Side-chain substitutions in a minibinder against a Vogesella acetyltransferase

The target is a predicted acetyltransferase from Vogesella.

Target sequence: MLNWQAAQADDFEALHQLRLAAMRPSLEAVGRYDPPRSRQRFASRFVAQDTRWILLAGERVGFAAMRVAEGYCQLEHLYVHPQAQGRGAGSWALHALQQEARLLGLGIRLAALRDSPANHFYQHLGFVRSHEEEWDIYYLWQP

Starting sequence of the 63-residue binder: MTFLERMARRLEKSIEELIRMIESGKYSKREVEEFAELVATIIRLYIRNVEESPAFKRLMRSL

This is the structural model for those sequences.
Amino acid sequence: MLNWQAAQADDFEALHQLRLAAMRPSLEAVGRYDPPRSRQRFASRFVAQDTRWILLAGERVGFAAMRVAEGYCQLEHLYVHPQAQGRGAGSWALHALQQEARLLGLGIRLAALRDSPANHFYQHLGFVRSHEEEWDIYYLWQP
Amino acid sequence: MTFLERMARRLEKSIEELIRMIESGKYSKREVEEFAELVATIIRLYIRNVEESPAFKRLMRSL
Repeated sequence: MLNWQAAQADDFEALHQLRLAAMRPSLEAVGRYDPPRSRQRFASRFVAQDTRWILLAGERVGFAAMRVAEGYCQLEHLYVHPQAQGRGAGSWALHALQQEARLLGLGIRLAALRDSPANHFYQHLGFVRSHEEEWDIYYLWQP
Repeated sequence: MTFLERMARRLEKSIEELIRMIESGKYSKREVEEFAELVATIIRLYIRNVEESPAFKRLMRSL
């Protein structure tokens, strides 16, 4: 039922719209909801080869992007569309990525918006806070 | 040891584990297929990292 589908370069707009929808409540809460700026920031960091759709019964309900770097994996994105949240897609995706990192012998690094519900999600899946900055809290998971 | 060498060693161990799973007969077809898909993902990641390495890029420019 839950599965991956490789993203292609021409998926950019669909991925951006899903990311924007997922981020919107958190960004509005802190007065940072700005679609043109969000699009620009996503475009500057988008790497199709690192990016996978999350499929739930064949439907694209989210995506993840993880980059393998020297010494660690960087989880750049993990988003599930608000209408699909609560159905286990995010947990499934993160667990799958953790299994990949484990076979590589690498930890995973990520940042979450300060005060977003994502912080609770990552902590429950074994991520430990490493430090924080003005806008983001940084996490590390070790296999 | 370089990063690519470390990845290659981890991949080798993963392939050996897959072989042990098959030969042991202790695992279902689905369990073996799921692990094989995970190993295939690691192979693709390794190839990606080889292609991004400075040495490989220098070689490709010389061809």

All structures and binding changes described here are computed predictions, not measurements.

(1) The F3Y variant's predicted engagement with the target fades sharply relative to the starting design, which serves as the initial reference. F3, in the binder's first helix, rests against target residues V68, A69, E70 and L106. Tyrosine adds only a hydroxyl to the ring, yet the candidate cannot be placed reliably on the target. The site may lack room for the longer, more polar side chain, and the substitution is not kept.

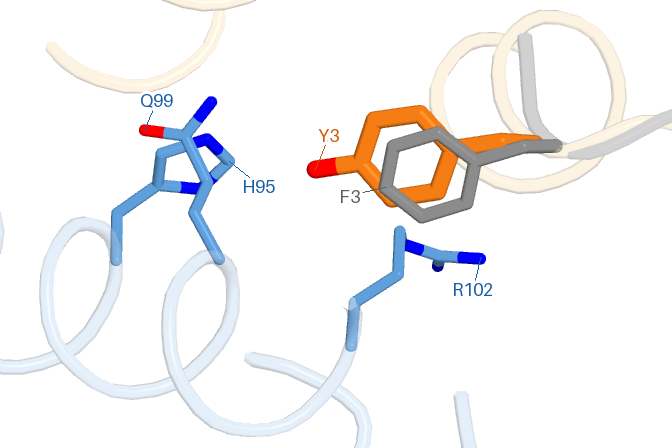
F3Y, with the old binder laid onto the new pose near target H95, Q99 and R102; the old side chain is gray, the new one orange and the target residues blue. Dashes in these pictures mark polar contacts in a single prediction; the description keeps to bonds found in a majority of the models.

(2) Together, F3W and L45K are predicted to weaken binding. The first enlarges the aromatic ring beside target V68 to E70, while the second puts a charge in the binder's second helix, where L45 meets target V68. Either could disturb nonpolar packing, but the candidate's binding geometry is uncertain and the two effects cannot be separated. The reference is unchanged.

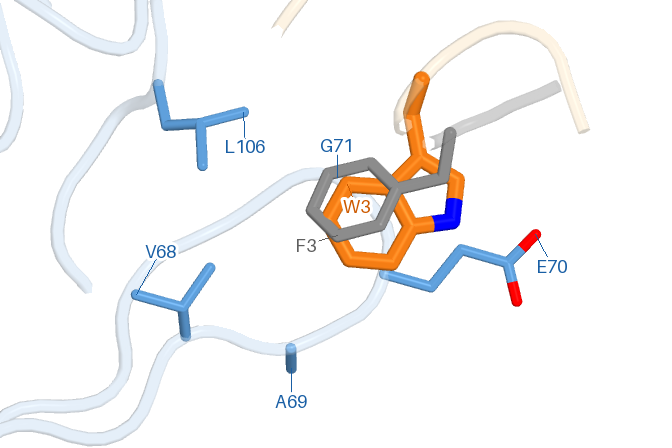
F3W beside target V68, A69, E70, G71 and L106.

(3) Given R48K and E52S, modelled binding drops. In the binder's second helix, R48 lies against target Q49 and forms a salt bridge with target D50, whereas E52 has no steady partner. Lysine retains the positive charge but lacks arginine's broad, hydrogen-bonding guanidinium group. That difference may matter, although with a second substitution present and no dependable structure for the complex, the cause remains open. Neither is retained.

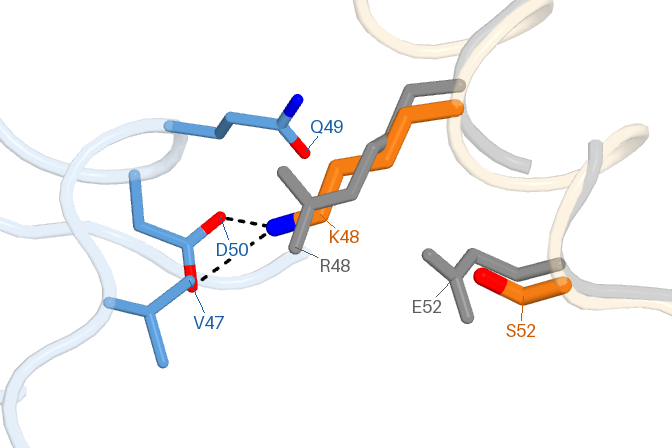
R48K and E52S near target V47, Q49 and D50.

(4) Predicted affinity after F3N stands far below that of the reference. Asparagine removes the ring that touches target V68, A69, E70 and L106, and no well-defined binding mode emerges. A plausible reading is that the small amide surrenders nonpolar contact without finding a polar partner in return. The binder keeps F3.

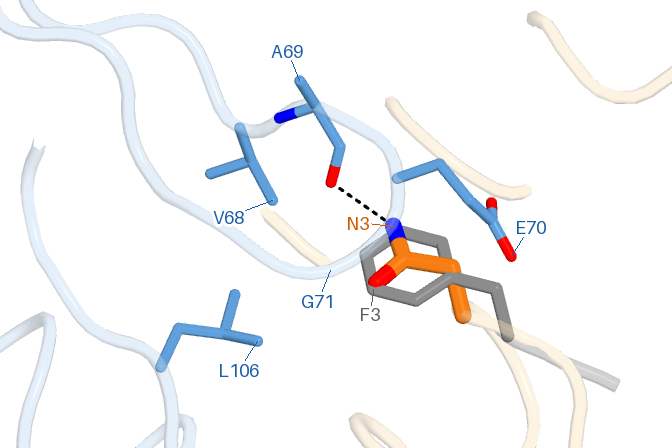
F3N beside target V68, A69, E70, G71 and L106.

(5) With F3T and I42L, binding is expected to be greatly improved. In place of the phenylalanine's broad contact, binder T3 touches target E70 and hydrogen-bonds both to it and to the backbone of target G71. Binder M7 also gains contact with target V68. In the second helix, L42 meets the same target residues as the isoleucine it replaces: E100, L103 and L104. Threonine's short reach and hydroxyl may suit the target loop, and leucine's different branching may fit the target helix better, but neither substitution can be credited alone. Both are carried forward in the new reference.

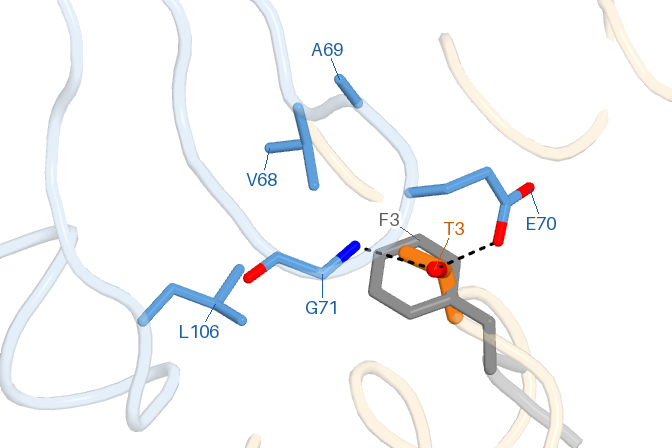
F3T beside target V68, A69, E70, G71 and L106.

(6) In the candidate carrying V39I and E51R, predicted engagement falls steeply. Both positions lie in the binder's second helix. Position 39 has no steady contact before or after, and E51 only grazes target Q49, a contact that arginine does not maintain. Elsewhere, binder R10 reaches target G105 and binder R48 hydrogen-bonds to the backbone of target Q49, while binder T41 leaves target E100. These small changes do not explain so large a loss. The pair is set aside.

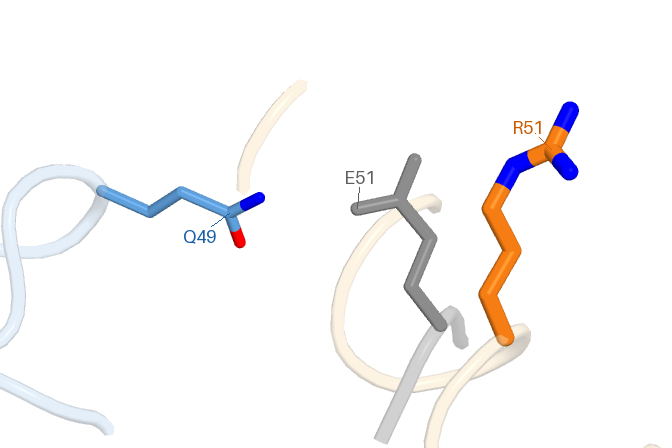
E51R near target Q49.

(7) L38N is predicted to weaken binding severely. L38, in the binder's second helix, lies across Q99, E100 and L103 of the target helix, and with asparagine there the binder has no reliable placement. The two side chains are of broadly similar size, so the likelier cause is the loss of nonpolar surface facing target L103. Leucine stays.

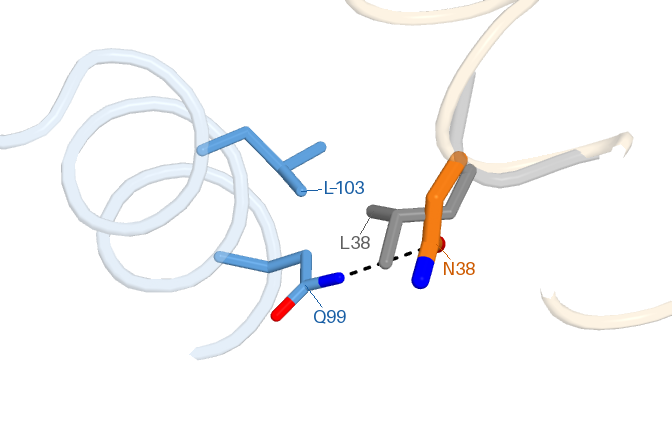
L38N, with the old binder laid onto the new pose, near target Q99 and L103.

(8) Given L45W, computed binding drops a long way. Binder L45 touches V68 on a target strand, while the tryptophan candidate yields no trustworthy arrangement of the complex. Both residues are hydrophobic, which suggests that the rigid indole is too large or the wrong shape for this space. The reference stands.

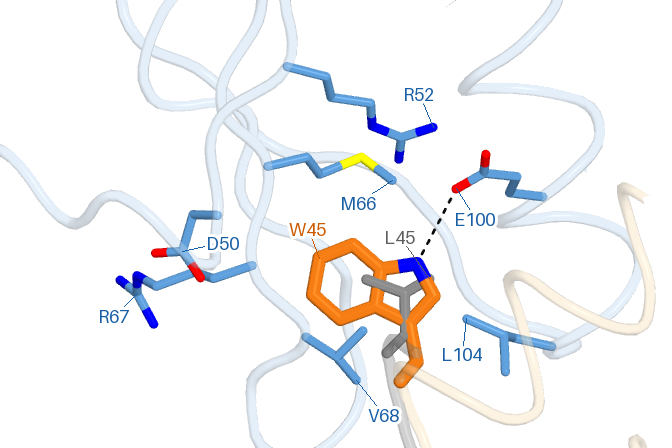
L45W among target D50, R52, M66, R67, V68, E100 and L104.

(9) Predicted affinity after R10N stands far above that of the reference. R10, in the binder's first helix, touches target L104 and hydrogen-bonds to the backbone of target R102 and L103. N10 gives up those bonds and sits against target L104 and G105. Around it, binder T3 exchanges its packing against target E70 for L106, binder R6 meets target G105 and binder L11 meets target L104, although binder T41 loses target E100. The shorter side chain may let the first helix settle more closely over the end of the target helix. R10N joins F3T and I42L in the reference.

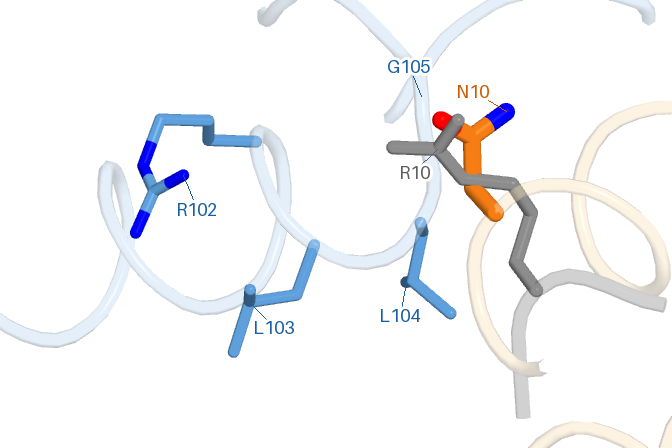
R10N beside target R102, L103, L104 and G105.

(10) With L38K, binding is expected to be compromised. Binder L38 covers target Q99 and L103 in the current reference, but lysine holds no steady contact with the target. Its charged tip probably favors solvent over the hydrophobic L103. Together with L38N, this points to a need for a nonpolar side chain here, and leucine is retained.

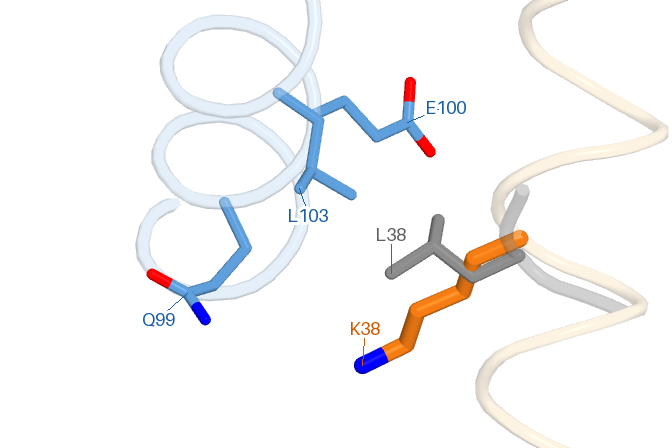
L38K near target Q99, E100 and L103.

(11) The L45K variant's modelled engagement with the target fades. The lysine trades leucine's contact with target V68 for a hydrogen bond to the backbone of target M66. Binder F35 also loses target L103, and binder R48 loses its hydrogen bond to the backbone of target Q49. The new bond apparently does not repay these losses, so L45 stays. Lysine may therefore have contributed to the decline in candidate 2, although the background there differs.

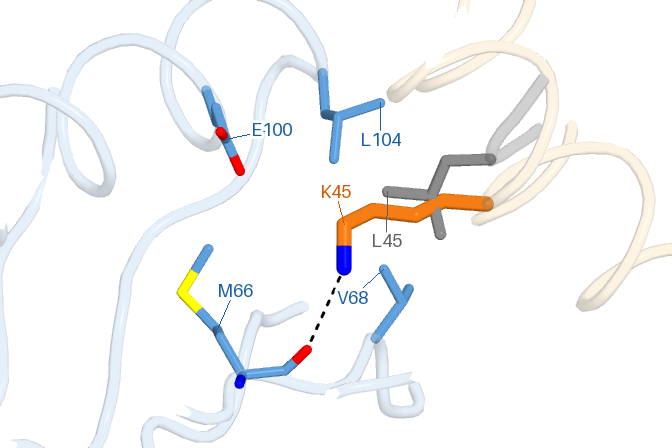
L45K among target M66, V68, E100 and L104.

(12) L11I is predicted to leave binding about unchanged. Either isomer at this first-helix position touches target L104. Binder N10 and N49 gain hydrogen bonds to the backbone of target L104 and V68, respectively, and binder T41 regains target E100. Against this, binder T3 parts from target L106, and binder R6 and N10 from target G105. The gains and losses may roughly cancel, and the reference keeps L11.

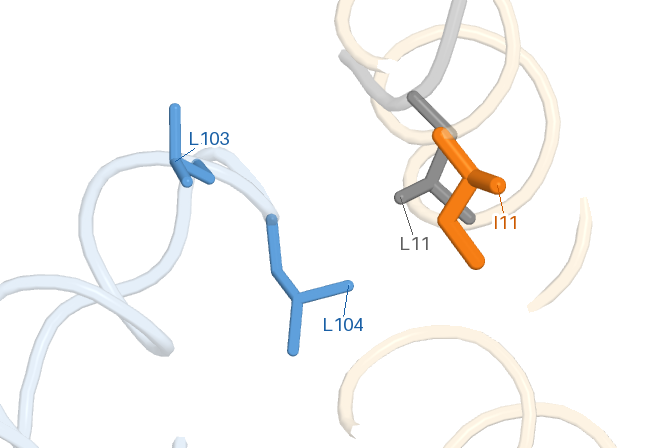
L11I beside target L103 and L104.

(13) Given L42Q, predicted binding drops sharply. Binder L42 nestles among target E100, L103 and L104, whereas glutamine retains only L103, touching it and hydrogen-bonding to its backbone. The binder shifts on the target, and its T3, N10 and L11 lose contact with target L106, G105 and L104, respectively. A hydrophobic side chain against the two helical target leucines thus appears to hold the binder in position. The substitution is discarded.

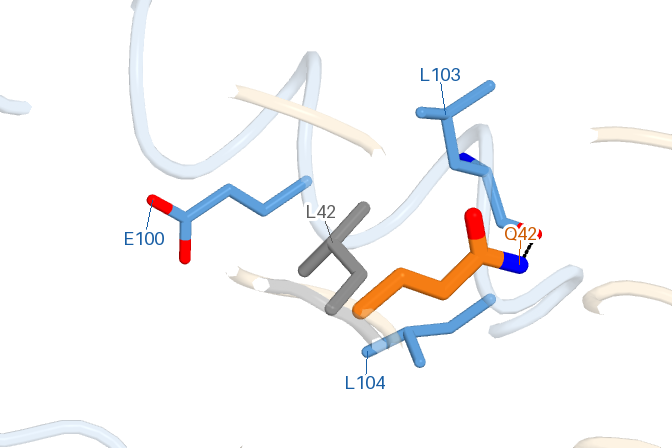
L42Q beside target E100, L103 and L104.

(14) Computed affinity after F35Y stands below that of the reference. F35, in the binder's second helix, leans on target L103, which tyrosine only brushes. The same first-helix contacts disappear as with L42Q. The added hydroxyl, which is costly to bury without a partner, may draw the ring away from the target leucine. F35 is kept.

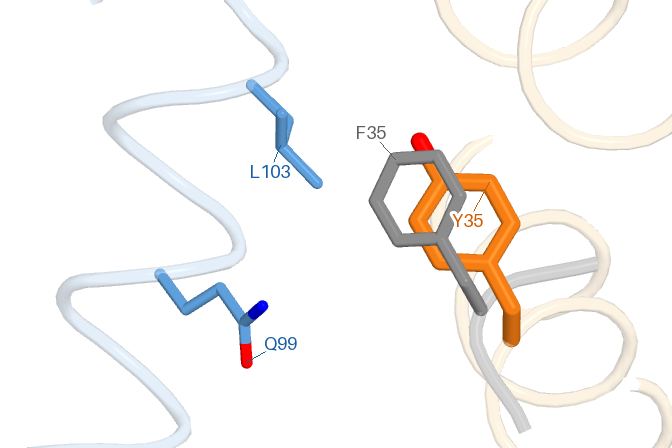
F35Y near target Q99 and L103.

(15) With R6S and L38S, binding is expected to be severely compromised. In the reference, binder R6 contacts target G105 and binder L38 contacts target Q99 and L103; with two short serines, the complex is no longer predicted with confidence. The loss agrees with the other polar replacements of L38, but the share due to R6S is unknown. Neither is carried forward.

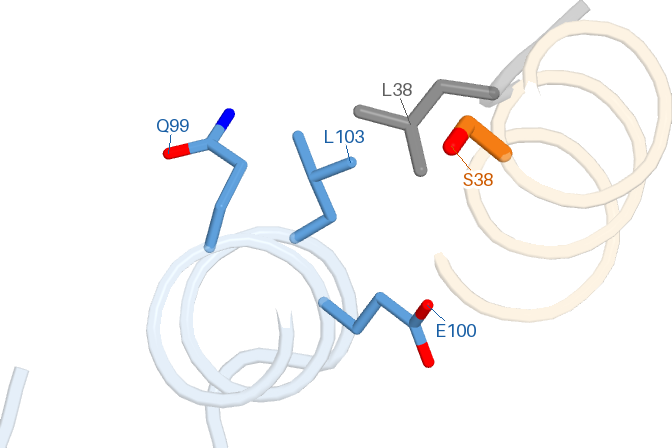
L38S near target Q99, E100 and L103.

(16) The candidate with N10S and E52T is predicted to underperform the reference by a wide margin. Binder S10 still touches target L104 and adds hydrogen bonds to the backbone of target L103 and L104, but no longer meets G105. Binder T52 loses the glutamate's marginal contact with target Q49. Elsewhere, binder T3 moves from target L106 to E70, binder R6 and L11 lose their packing, binder T41 regains target E100, and binder N49 bonds to the backbone of target V68. These mixed changes do not identify which substitution is responsible, but they show that added hydrogen bonds need not improve a design. The reference is unchanged.

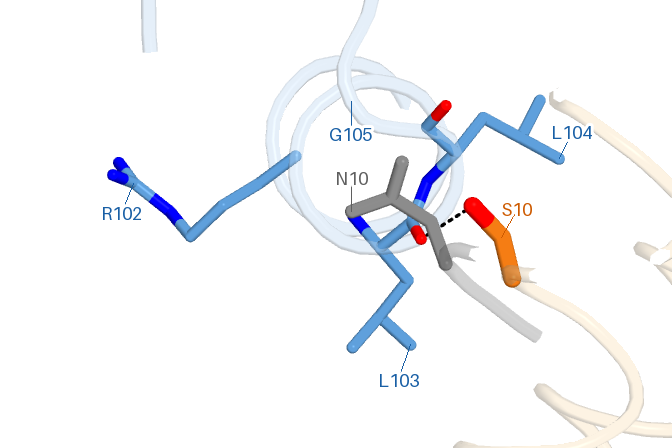
N10S beside target R102, L103, L104 and G105.

(17) The N49W variant's predicted engagement with the target weakens. N49, in the binder's second helix, touches target V68, and tryptophan extends that contact to A69 and E70. Binder L45 gains target L104, but binder T3, L11 and F35 lose target L106, L104 and L103, respectively. The bulky ring may enlarge its own footprint at the expense of the overall fit. It is not adopted.

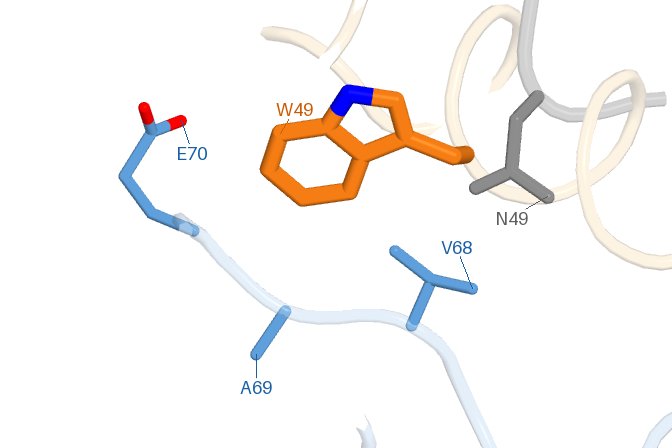
N49W beside target V68, A69 and E70.

(18) N49A is predicted to strengthen binding. Alanine preserves the contact with target V68, while binder T41 gains target E100 and binder L45 gains target L104. A methyl group plausibly suits the valine better than an amide does, and is small enough to let the second helix lie close. Binder T3, N10 and L11 lose target L106, G105 and L104, respectively, as in candidates 13 and 14, so those losses alone are unlikely to explain the earlier declines. N49A is carried forward.

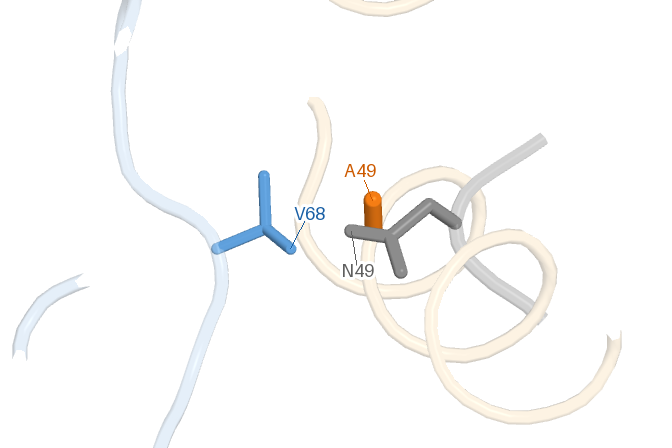
N49A beside target V68.

The best design overall is candidate 18, which carries F3T, R10N, I42L and N49A. It is predicted to bind far better than the starting design, and its interface is modelled with confidence.

Final sequence: MTTLERMARNLEKSIEELIRMIESGKYSKREVEEFAELVATLIRLYIRAVEESPAFKRLMRSL

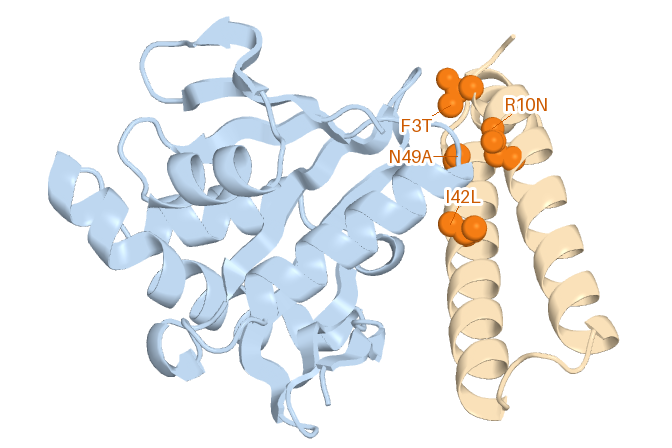
The whole final complex, with the target in pale blue, the binder in pale orange and the side chains that differ from the start as orange spheres.

For this target, the predictions favor a binder whose second helix presents medium-sized hydrophobic side chains to the target helix: L38 against target Q99 and L103, L42 against target E100, L103 and L104, and L45 against target E100 and L104. Beside these, they favor a small nonpolar residue, A49, against target V68. Binder T41 adds contact with target E100, and binder R48 supplies a salt bridge to target D50, although the importance of neither is tested alone. In the first helix, the favored design places compact polar residues near the target loops, with T3 hydrogen-bonding to the backbone of target G71 and N10 resting on target L104. Between them, binder R6 meets target G105 and binder M7 covers target V68, L104 and L106. The benefit of N10 is seen in isolation, whereas T3 and L42 improve on the starting residues only as a tested pair.

The predictions disfavor the polar or charged replacements tried at binder positions 38, 42 and 45, even where a new hydrogen bond forms. They also disfavor tryptophan at 45 or 49, tyrosine in place of phenylalanine at 3 or 35, and asparagine at 3. What they favor overall is close nonpolar coverage of target V68, L103 and L104, bordered by side chains small enough to let both binder helices sit against the target.